# Nanobody mutants against an acidobacterial DUF2141 protein

The target is a DUF2141 domain-containing protein from Acidobacteriota, possibly one domain of it.

Target sequence: MPMFAIALALVSLAQAPAKPVPPTAILKAALGGICTADFTVKDAGGKPVYAAMIHVRVRYGAFGIKRADLEVGTDSDGKARIEGLPEKARPLVYDIKKNGLEGSAEQDVEEKCQATFDVTIK

Starting nanobody (VHH), numbered sequentially along the chain: QVQLQESGGGLVQAGGSLKLSCTASGLSLRYYDIGWFRQIARKKREFVASISWAGGYTNYLDSVKGRFIISRDDAKNTLYLQMNSLKPEDTAVYYCAAEVRGRIGGARFSYIYWGQGTQVTVSS

Computed backbone of the complex, before any changes:
């Protein structure tokens, strides 16, 4: 069963409706580390949220000079995963959004390299 | 009291070389990520090169890769920048920096010690 992570360049697709593509709930960030984040995203009623967009700016490397903006969408079970996060970085602040609803999570990879988040968007 | 002191700047013809030094007191450079930044007049200070304390990994601004070489001598508590094939665009004040990262009360912090700067001028 393929799990999908969506790395989105949303603006580039404005001209026609894209064919449906299954969301990719796993993003391999390839930022030189082994750290991970797993998400379960639910609405206020406790239902999983499909295609909630999780965004994070990663600041890493000496002097925080390396930067990456990562995006991944949740699957039909409200789940997503990011792999390949750096083992030394400024604290990561995840923004989770769908249809005007928002949630957040924070990960200090130097304290918790592998993290799991249950996020309710409201 | 932590101090970083740069030396080795000056005037050089395009295509020439300079070697900058940065000597630290009150701080042992071997334990920190250290690097060089530069400031062209009226512009923001930009990253040039770094060397990590663990593993010795280096990183360079794209426009200086292959021309500049960062190195360290931990016994002398000194950071170097060998600058080869210099271009007029390399004209700037060069600053040595050391990044201290830690935790206070569960919160992470990052602080950068800066040197006083040394002028490098590359004439055409």
């Amino acid at each position: 069963m393929p799990m999908f992570a969506i790395a989105l360049a949303l603006v580039s697709l404005a001209q026609a409706p894209a064919k449906p593509v299954p969301p990719t709930a796993i993003l391999k960030a390839a930022l030189g580390g082994i750290c991970t984040a797993d998400f379960t995203v639910k609405d206020a009623g406790g239902k999983p949220v499909y295609a909630a967009m999780i965004h994070v700016r990663v600041r890493y490397g000496a002097f925080g000079i390396k930067r990456a903006d990562l995006e991944v969408g949740t699957d039909s079970d409200g789940k997503a995963r990011i792999e390949g996060l750096p083992e030394k970085a400024r604290p990561l602040v995840y923004d989770i959004k769908k249809n005007g609803l928002e949630g957040s999570a924070e990960q200090d990879v130097e304290e918790k390299c592998q993290a799991t988040f249950d996020v309710t968007i409201k | 009291q932590v101090q970083l002191q740069e030396s080795g700047g000056g005037l050089v013809q395009a295509g020439g070389s300079l070697k900058l030094s940065c000597t630290a007191s009150g701080l042992s450079l071997r334990y920190y990520d250290i690097g060089w930044f530069r400031q062209i007049a009226r512009k923001k200070r930009e990253f040039v090169a770094s060397i990590s304390w663990a593993g010795g990994y280096t990183n360079y601004l794209d426009s200086v890769k292959g021309r500049f070489i960062i190195s360290r001598d931990d016994a002398k508590n000194t950071l170097y920048l060998q600058m080869n094939s210099l271009k007029p665009e390399d004209t700037a004040v060069y600053y040595c920096a050391a990044e201290v990262r830690g935790r206070i009360g569960g919160a992470r912090f990052s602080y950068i010690y800066w040197g006083q700067g040394t002028q490098v001028t590359v004439s055409s």

All structures and binding outcomes here are computer predictions based on a model's scoring of the interface, not measurements.

## 1. p.Asn59Trp + p.Arg103Tyr

Predicted affinity is lower than for the starting nanobody, which remains the parent. In that parent, CDR3 Arg103 forms salt bridges with target Asp108 and Glu111, while CDR2 Asn59 only grazes target Ile65 and Lys66. The mutant cannot be placed reliably on the target. Losing a positive charge beside acidic residues is a plausible cause, although the bulky tryptophan may also contribute.

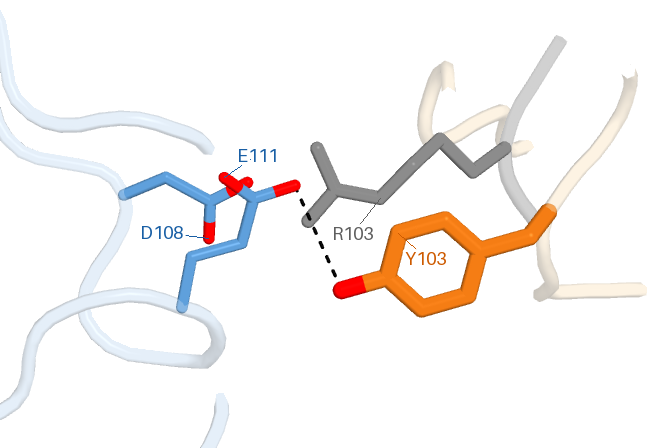
Binder p.Arg103Tyr with target Asp108 and Glu111; in close-ups the old side chain is gray, the new one orange and target residues blue. The close-ups each come from a single predicted structure, whose polar contacts are dashed; the text counts only contacts that most of the models share.

## 2. p.Asp33Glu + p.Arg103Tyr + p.Arg108Lys

This mutant is inferior by the score, and its binding mode is uncertain. In the parent, CDR1 Asp33 rests against target Ala62, and CDR3 Arg108 both packs and pairs its charge with target Asp108 and Glu110. Glutamate and lysine preserve charge but alter reach, while tyrosine again removes the charge of binder Arg103. Their separate effects are unknown.

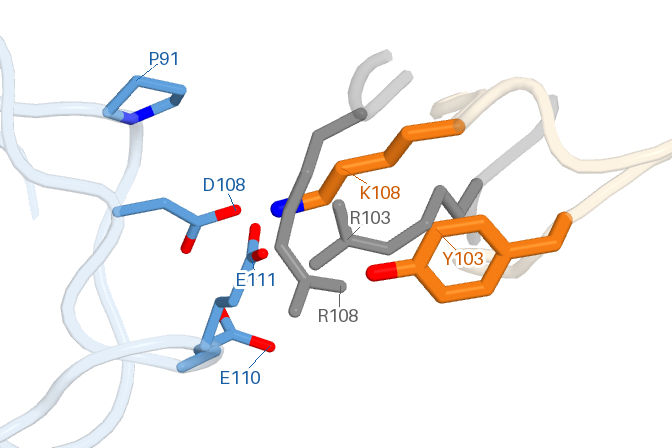
Binder p.Arg108Lys + p.Arg103Tyr, overlaid on the parent's pose, with target Pro91, Asp108, Glu110 and Glu111.

## 3. p.Ile34Thr + p.Ser50Asn + p.Arg108Ser

The modelled interface deteriorates, with no dependable pose. The parent's CDR2 Ser50 lies against target Phe63, which CDR1 Ile34 only brushes. Serine at binder position 108 is short and neutral, so it cannot reproduce the salt bridges to target Asp108 and Glu110. More polar side chains near the phenylalanine could also be costly.

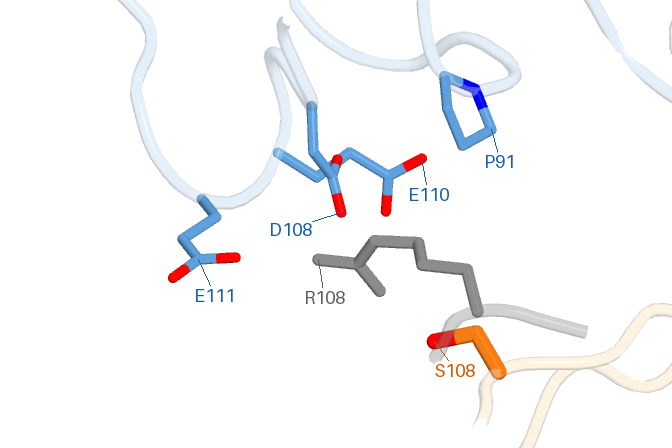
Binder p.Arg108Ser, overlaid on the parent's pose, with target Pro91, Asp108, Glu110 and Glu111.

## 4. p.Ile34Val + p.Ser50Thr + p.Ser110Tyr

Predicted affinity rises, and this mutant becomes the parent. Binder Thr50, a methyl group larger than serine, keeps the contact with target Phe63 and adds one with Ala62. In CDR3, Ser110 donated or accepted a hydrogen bond at target Arg90; Tyr110 instead packs against that arginine and hydrogen-bonds to the backbone of target Ala89. Binder Val34 remains marginal to the interface, and binder Asn59 now rests on target Ile65. Fuller packing probably explains the gain, though no single mutation can be credited.

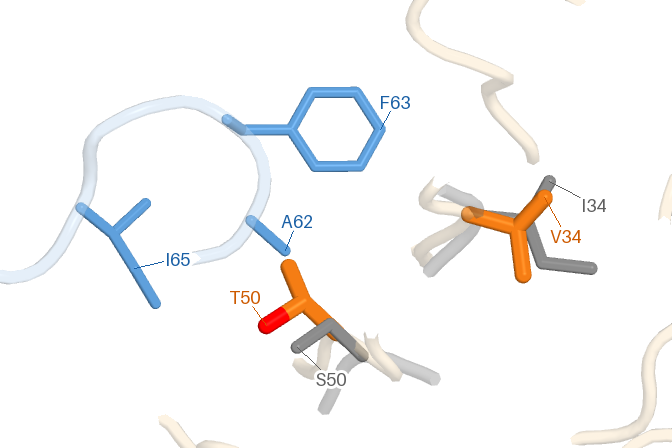
Binder p.Ser50Thr + p.Ile34Val with target Ala62, Phe63 and Ile65.

## 5. p.Thr50Trp + p.Ser52Thr + p.Tyr110Arg

Against the new parent, predicted affinity falls, and the model finds no convincing placement. Tryptophan may be too large where binder Thr50 meets target Ala62 and Phe63. Arginine at binder position 110 replaces the ring lying against target Arg90 with a like charge. The change at CDR2 Ser52 is milder and affects a residue that scarcely reaches target Ala62.

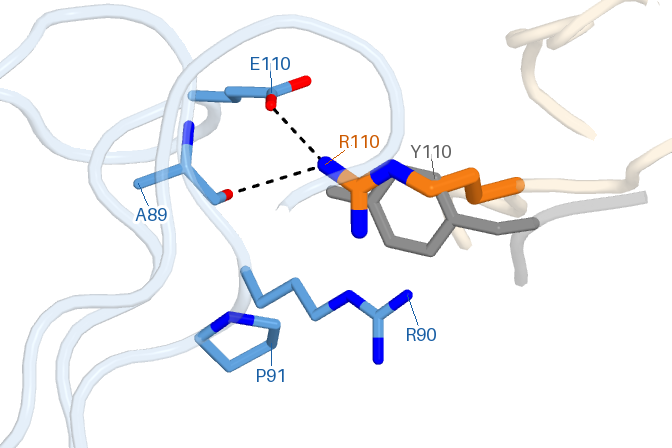
Binder p.Tyr110Arg with target Ala89, Arg90, Pro91 and Glu110.

## 6. p.Gly35Pro + p.Ile51Tyr + p.Tyr110Arg

The mutant is markedly inferior by the score, and its pose is unresolved. It again replaces the binder tyrosine that contacts target Ala89 and Arg90. In the parent, CDR1 Gly35 only skims target Phe63 and CDR2 Ile51 has no persistent contact, so proline and tyrosine there may act by disturbing the nanobody's own structure.

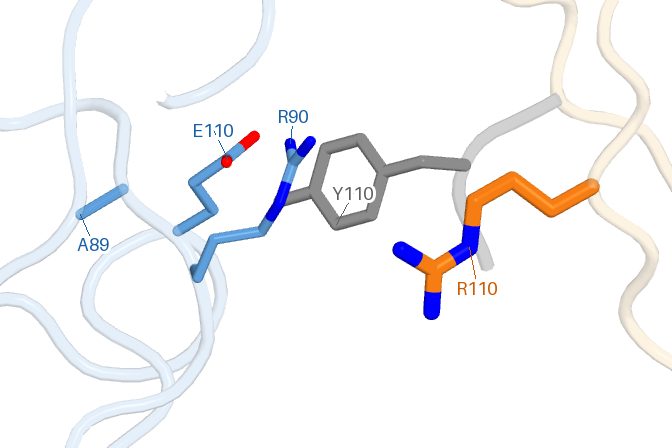
Binder p.Tyr110Arg, overlaid on the parent's pose, with target Ala89, Arg90 and Glu110.

## 7. p.Asp33Trp + p.Arg108Tyr

Predicted affinity drops sharply, leaving no credible binding mode. Tyrosine cannot replace the salt bridges from binder Arg108 to target Asp108 and Glu110, and tryptophan needs far more room than binder Asp33 occupies beside target Ala62. Either change could account for the loss.

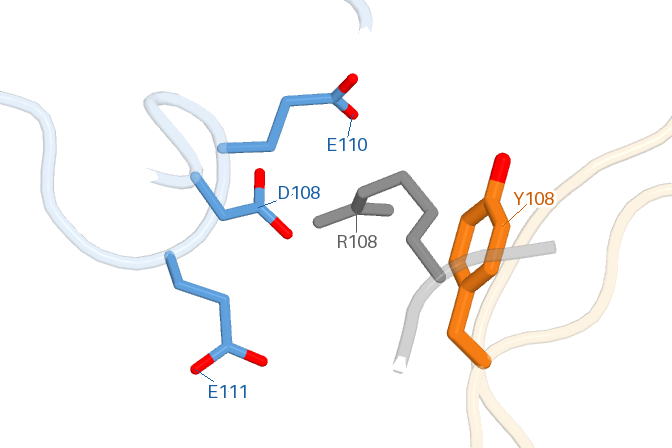
Binder p.Arg108Tyr, overlaid on the parent's pose, with target Asp108, Glu110 and Glu111.

## 8. p.Asp33Val

The modelled interface deteriorates with this mutation alone, and no reliable pose emerges. Binder Asp33 packs against target Ala62, a contact that hydrophobic valine might seem to suit, so the parent's contacts do not explain the result. Together with the glutamate and tryptophan mutants, it suggests that both the carboxylate and the short side chain matter.

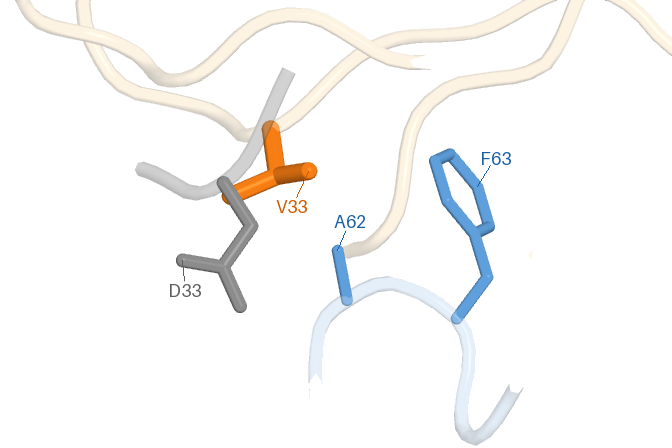
Binder p.Asp33Val with target Ala62 and Phe63.

## 9. p.Asp33Thr + p.Ala97Phe

Predicted affinity is much lower, and the mutant's position on the target is uncertain. Threonine keeps polarity at binder position 33, beside target Ala62, but lacks the charge. CDR3 Ala97 lies directly against target Phe63, so a phenylalanine there may fill space that the target's ring needs.

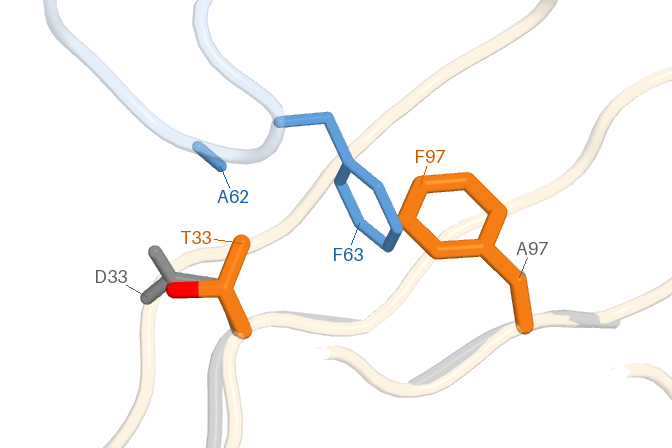
Binder p.Asp33Thr + p.Ala97Phe, overlaid on the parent's pose, with target Ala62 and Phe63.

## 10. p.Val34Thr + p.Gly35Arg + p.Tyr110Pro

The modelled interface deteriorates severely and yields no trustworthy pose. Binder Val34 and Gly35 lie just within reach of target Phe63, where a long, charged arginine could cause crowding. Proline at binder position 110 restricts the CDR3 backbone and lacks the tyrosine side chain that meets target Ala89 and Arg90. The contributions cannot be separated.

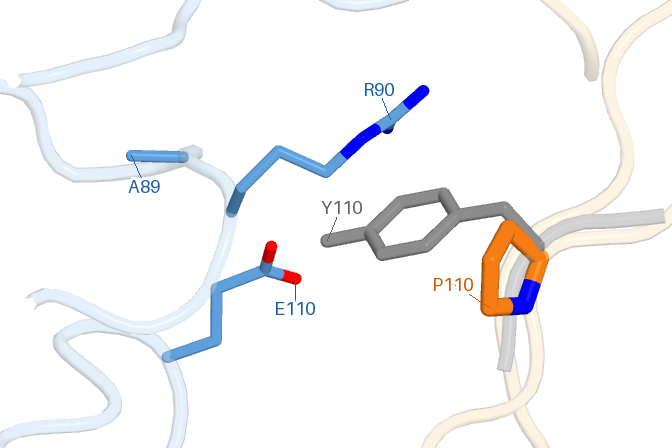
Binder p.Tyr110Pro, overlaid on the parent's pose, with target Ala89, Arg90 and Glu110.

## 11. p.Asp33Glu + p.Glu99Lys + p.Arg101Leu

This mutant is far inferior by the score and cannot be positioned with confidence. The parent's CDR3 Glu99 packs on target Phe63, hydrogen-bonds to its backbone and forms a salt bridge with target Arg90; lysine would turn that attraction into repulsion. Leucine removes the charge of CDR3 Arg101, which sits close to the positive target Lys88 and Arg90 but pairs with target Glu110. Lost charge complementarity is a likely cause, perhaps compounded by lengthening binder Asp33.

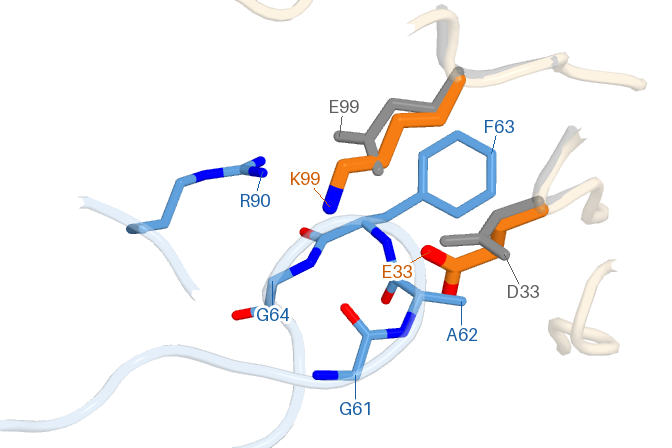
Binder p.Glu99Lys + p.Asp33Glu, overlaid on the parent's pose, with target Ala62, Phe63 and Arg90 among the residues drawn.

## 12. p.Trp53Asp

Predicted affinity is higher, and the mutation is carried forward. CDR2 Trp53 made only glancing contact with target Lys88, whereas Asp53 forms a salt bridge with it. As the sole change, this suggests that a complementary charge serves this target loop better than a large, poorly engaged ring.

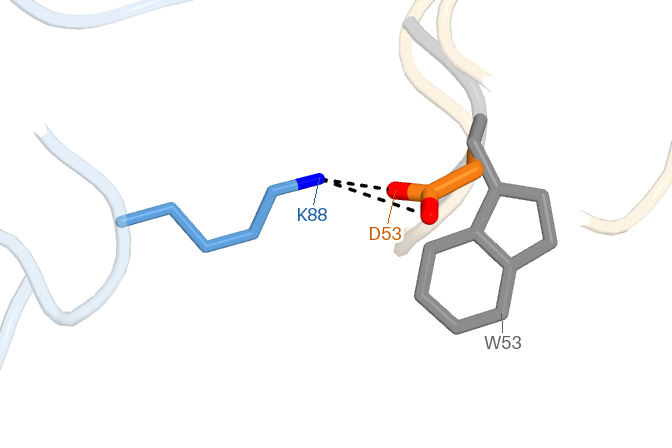
Binder p.Trp53Asp with target Lys88.

## 13. p.Tyr31Asp + p.Tyr32His + p.Ala54Phe

The modelled interface improves, making this mutant the parent. None of these binder positions, 31 and 32 in CDR1 and 54 in CDR2, contacts the target steadily before or after. Elsewhere, binder Asp33 gains packing on target Phe63 and a hydrogen bond to its backbone, while binder Glu99 loses its own bond to that backbone. Binder Tyr110 also loses its hydrogen bond to target Ala89, and binder Arg103 its packing on target Glu111. The benefit appears indirect, and this exchange of contacts does not clearly explain it.

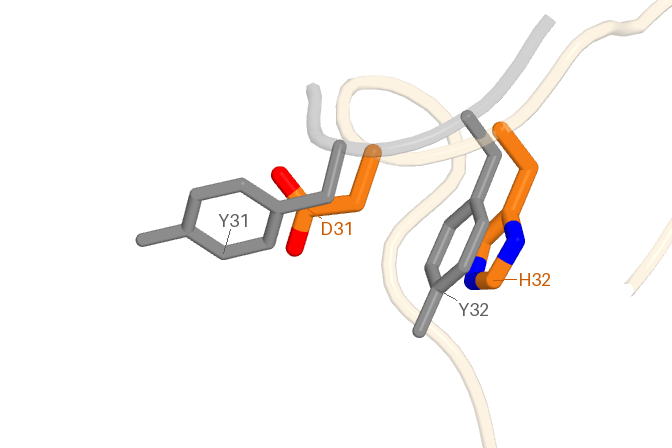
Binder p.Tyr31Asp + p.Tyr32His, with no target residue near enough to draw.

## 14. p.Ile104Glu

Predicted affinity is essentially unchanged, and the parent is retained. Neither isoleucine nor glutamate at this CDR3 position makes lasting contact with the target, which probably explains the tolerance. The neighboring binder Arg103 recovers its packing on target Glu111 without evident benefit.

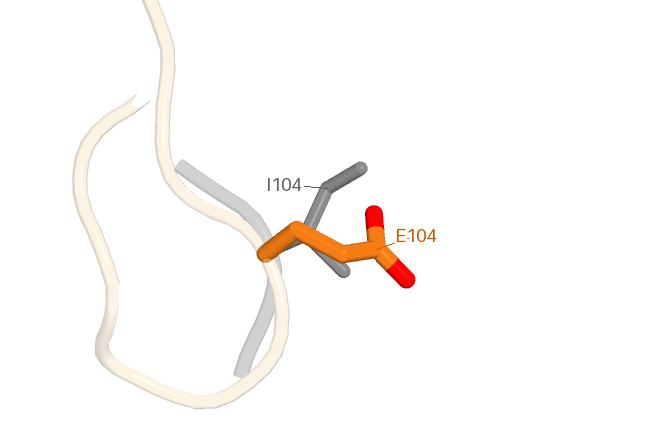
Binder p.Ile104Glu, with no target residue near enough to draw.

## 15. p.Asp33Ala + p.Arg101Glu + p.Arg108Leu

Predicted affinity falls steeply, and no well-defined pose remains. In the current parent, binder Asp33 packs on target Ala62 and Phe63, hydrogen-bonds to the Phe63 backbone and forms a salt bridge with target Lys88. Alanine lacks the carboxylate for such polar contacts. Glutamate at binder position 101 would face target Glu110 with a like charge, and leucine at 108 cannot pair with target Asp108 or Glu110. The combined loss of charge pairs probably outweighs any relief of repulsion near target Lys88 and Arg90.

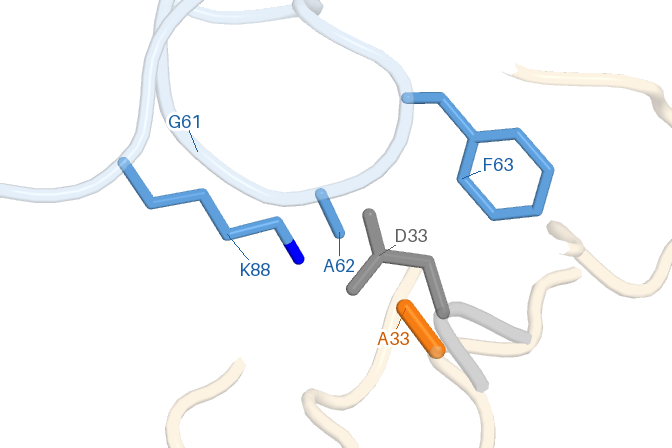
Binder p.Asp33Ala, overlaid on the parent's pose, with target Gly61, Ala62, Phe63 and Lys88.

## 16. p.Ile51Arg + p.Ala98Ile

The mutant is inferior by the score. Before and after, CDR2 position 51 only grazes target Ala62, and CDR3 position 98 only grazes target Phe63. However, binder Asp33 loses its packing and backbone hydrogen bond with target Phe63, while binder Glu99 and Tyr110 regain their hydrogen bonds to the backbones of target Phe63 and Ala89, respectively. This largely reverses the exchange seen in mutant 13, suggesting that the arrangement with Asp33 engaging Phe63 is preferred.

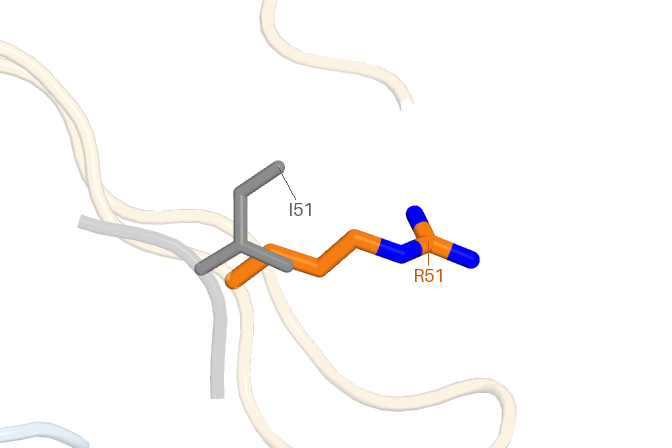
Binder p.Ile51Arg, with no target residue near enough to draw.

## 17. p.Asp53Pro + p.Gly105Asp + p.Ala107Arg

The modelled interface deteriorates greatly. Proline at binder position 53 abolishes the salt bridge to target Lys88, and binder Asp33 again loses its contacts with target Phe63 as binder Glu99 recovers the backbone hydrogen bond. In CDR3, position 105 stays clear of the target, while Arg107 forms a salt bridge with target Glu106 where alanine had no steady contact. That new pair apparently cannot offset the other changes.

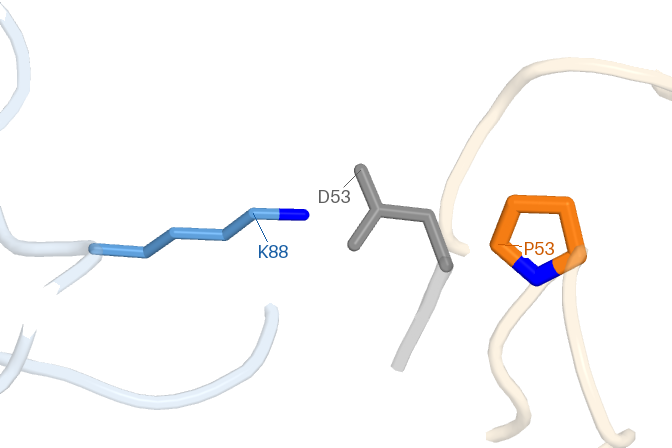
Binder p.Asp53Pro with target Lys88.

## 18. p.Tyr57Asp + p.Gly102Tyr

Predicted affinity rises, and both mutations are kept. Neither CDR2 position 57 nor CDR3 position 102 has a stable target contact in parent or mutant. Instead, binder Ser52 now packs on target Ala62, and binder Phe54, introduced in mutant 13, settles against target Glu87 and Lys88. The mutations may help by repositioning CDR2, though their individual roles are unresolved.

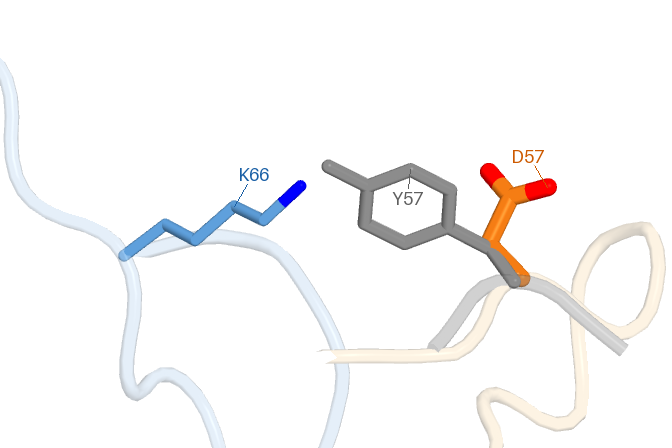
Binder p.Tyr57Asp with target Lys66.

## Final design and target preferences

Mutant 18 is the best design overall, combining the mutations of mutants 4, 12, 13 and 18. Its predicted affinity is far higher than that of the starting nanobody, and its modelled interface carries moderate confidence.

Final sequence: QVQLQESGGGLVQAGGSLKLSCTASGLSLRDHDVGWFRQIARKKREFVATISDFGGDTNYLDSVKGRFIISRDDAKNTLYLQMNSLKPEDTAVYYCAAEVRYRIGGARFYYIYWGQGTQVTVSS

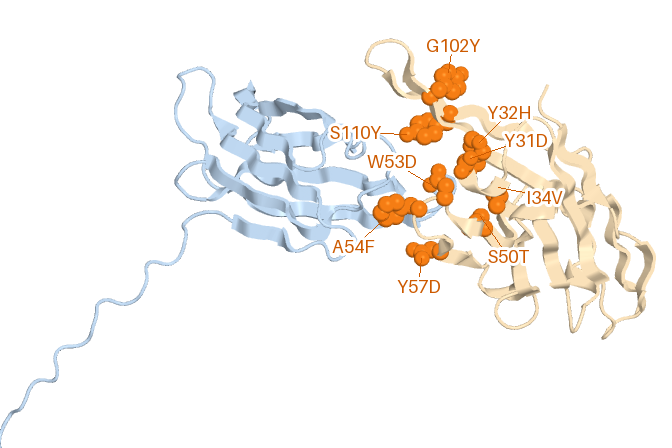
The final complex, with the target pale blue, the binder pale orange and side chains that differ from the start as orange spheres.

The predictions favor a close fit around the target loop bearing Ala62, Phe63 and Ile65. Binder Ala97, Ile112 and framework Phe37 give Phe63 a nonpolar surround, Thr50 and Ser52 pack on Ala62, and framework Phe47 meets Ile65. Binder Asn59 reaches the adjoining strand at target Lys66. Small side chains appear best at binder positions 35, 50 and 97, although bulky ones were tested only in combination.

Opposite target Lys88 and Arg90, the predictions favor acidic side chains: binder Asp33 and Asp53 for the lysine, and Glu99 for the arginine. Asp33 also hydrogen-bonds to the target Phe63 backbone, and every mutant replacing it is inferior by the score. Aromatic binder Phe54 and Tyr110 add packing along this basic stretch. The acidic target residues Asp108, Glu110 and Glu111 are matched by binder arginines at 101, 103 and 108.

The predictions argue against removing or reversing these paired charges, crowding target Phe63, or placing proline at binder positions 35, 53 or 110, with the caveat that most of this evidence comes from combined mutations. They also favor exploring CDR positions just outside the interface, where substitutions can improve the modelled fit of other residues.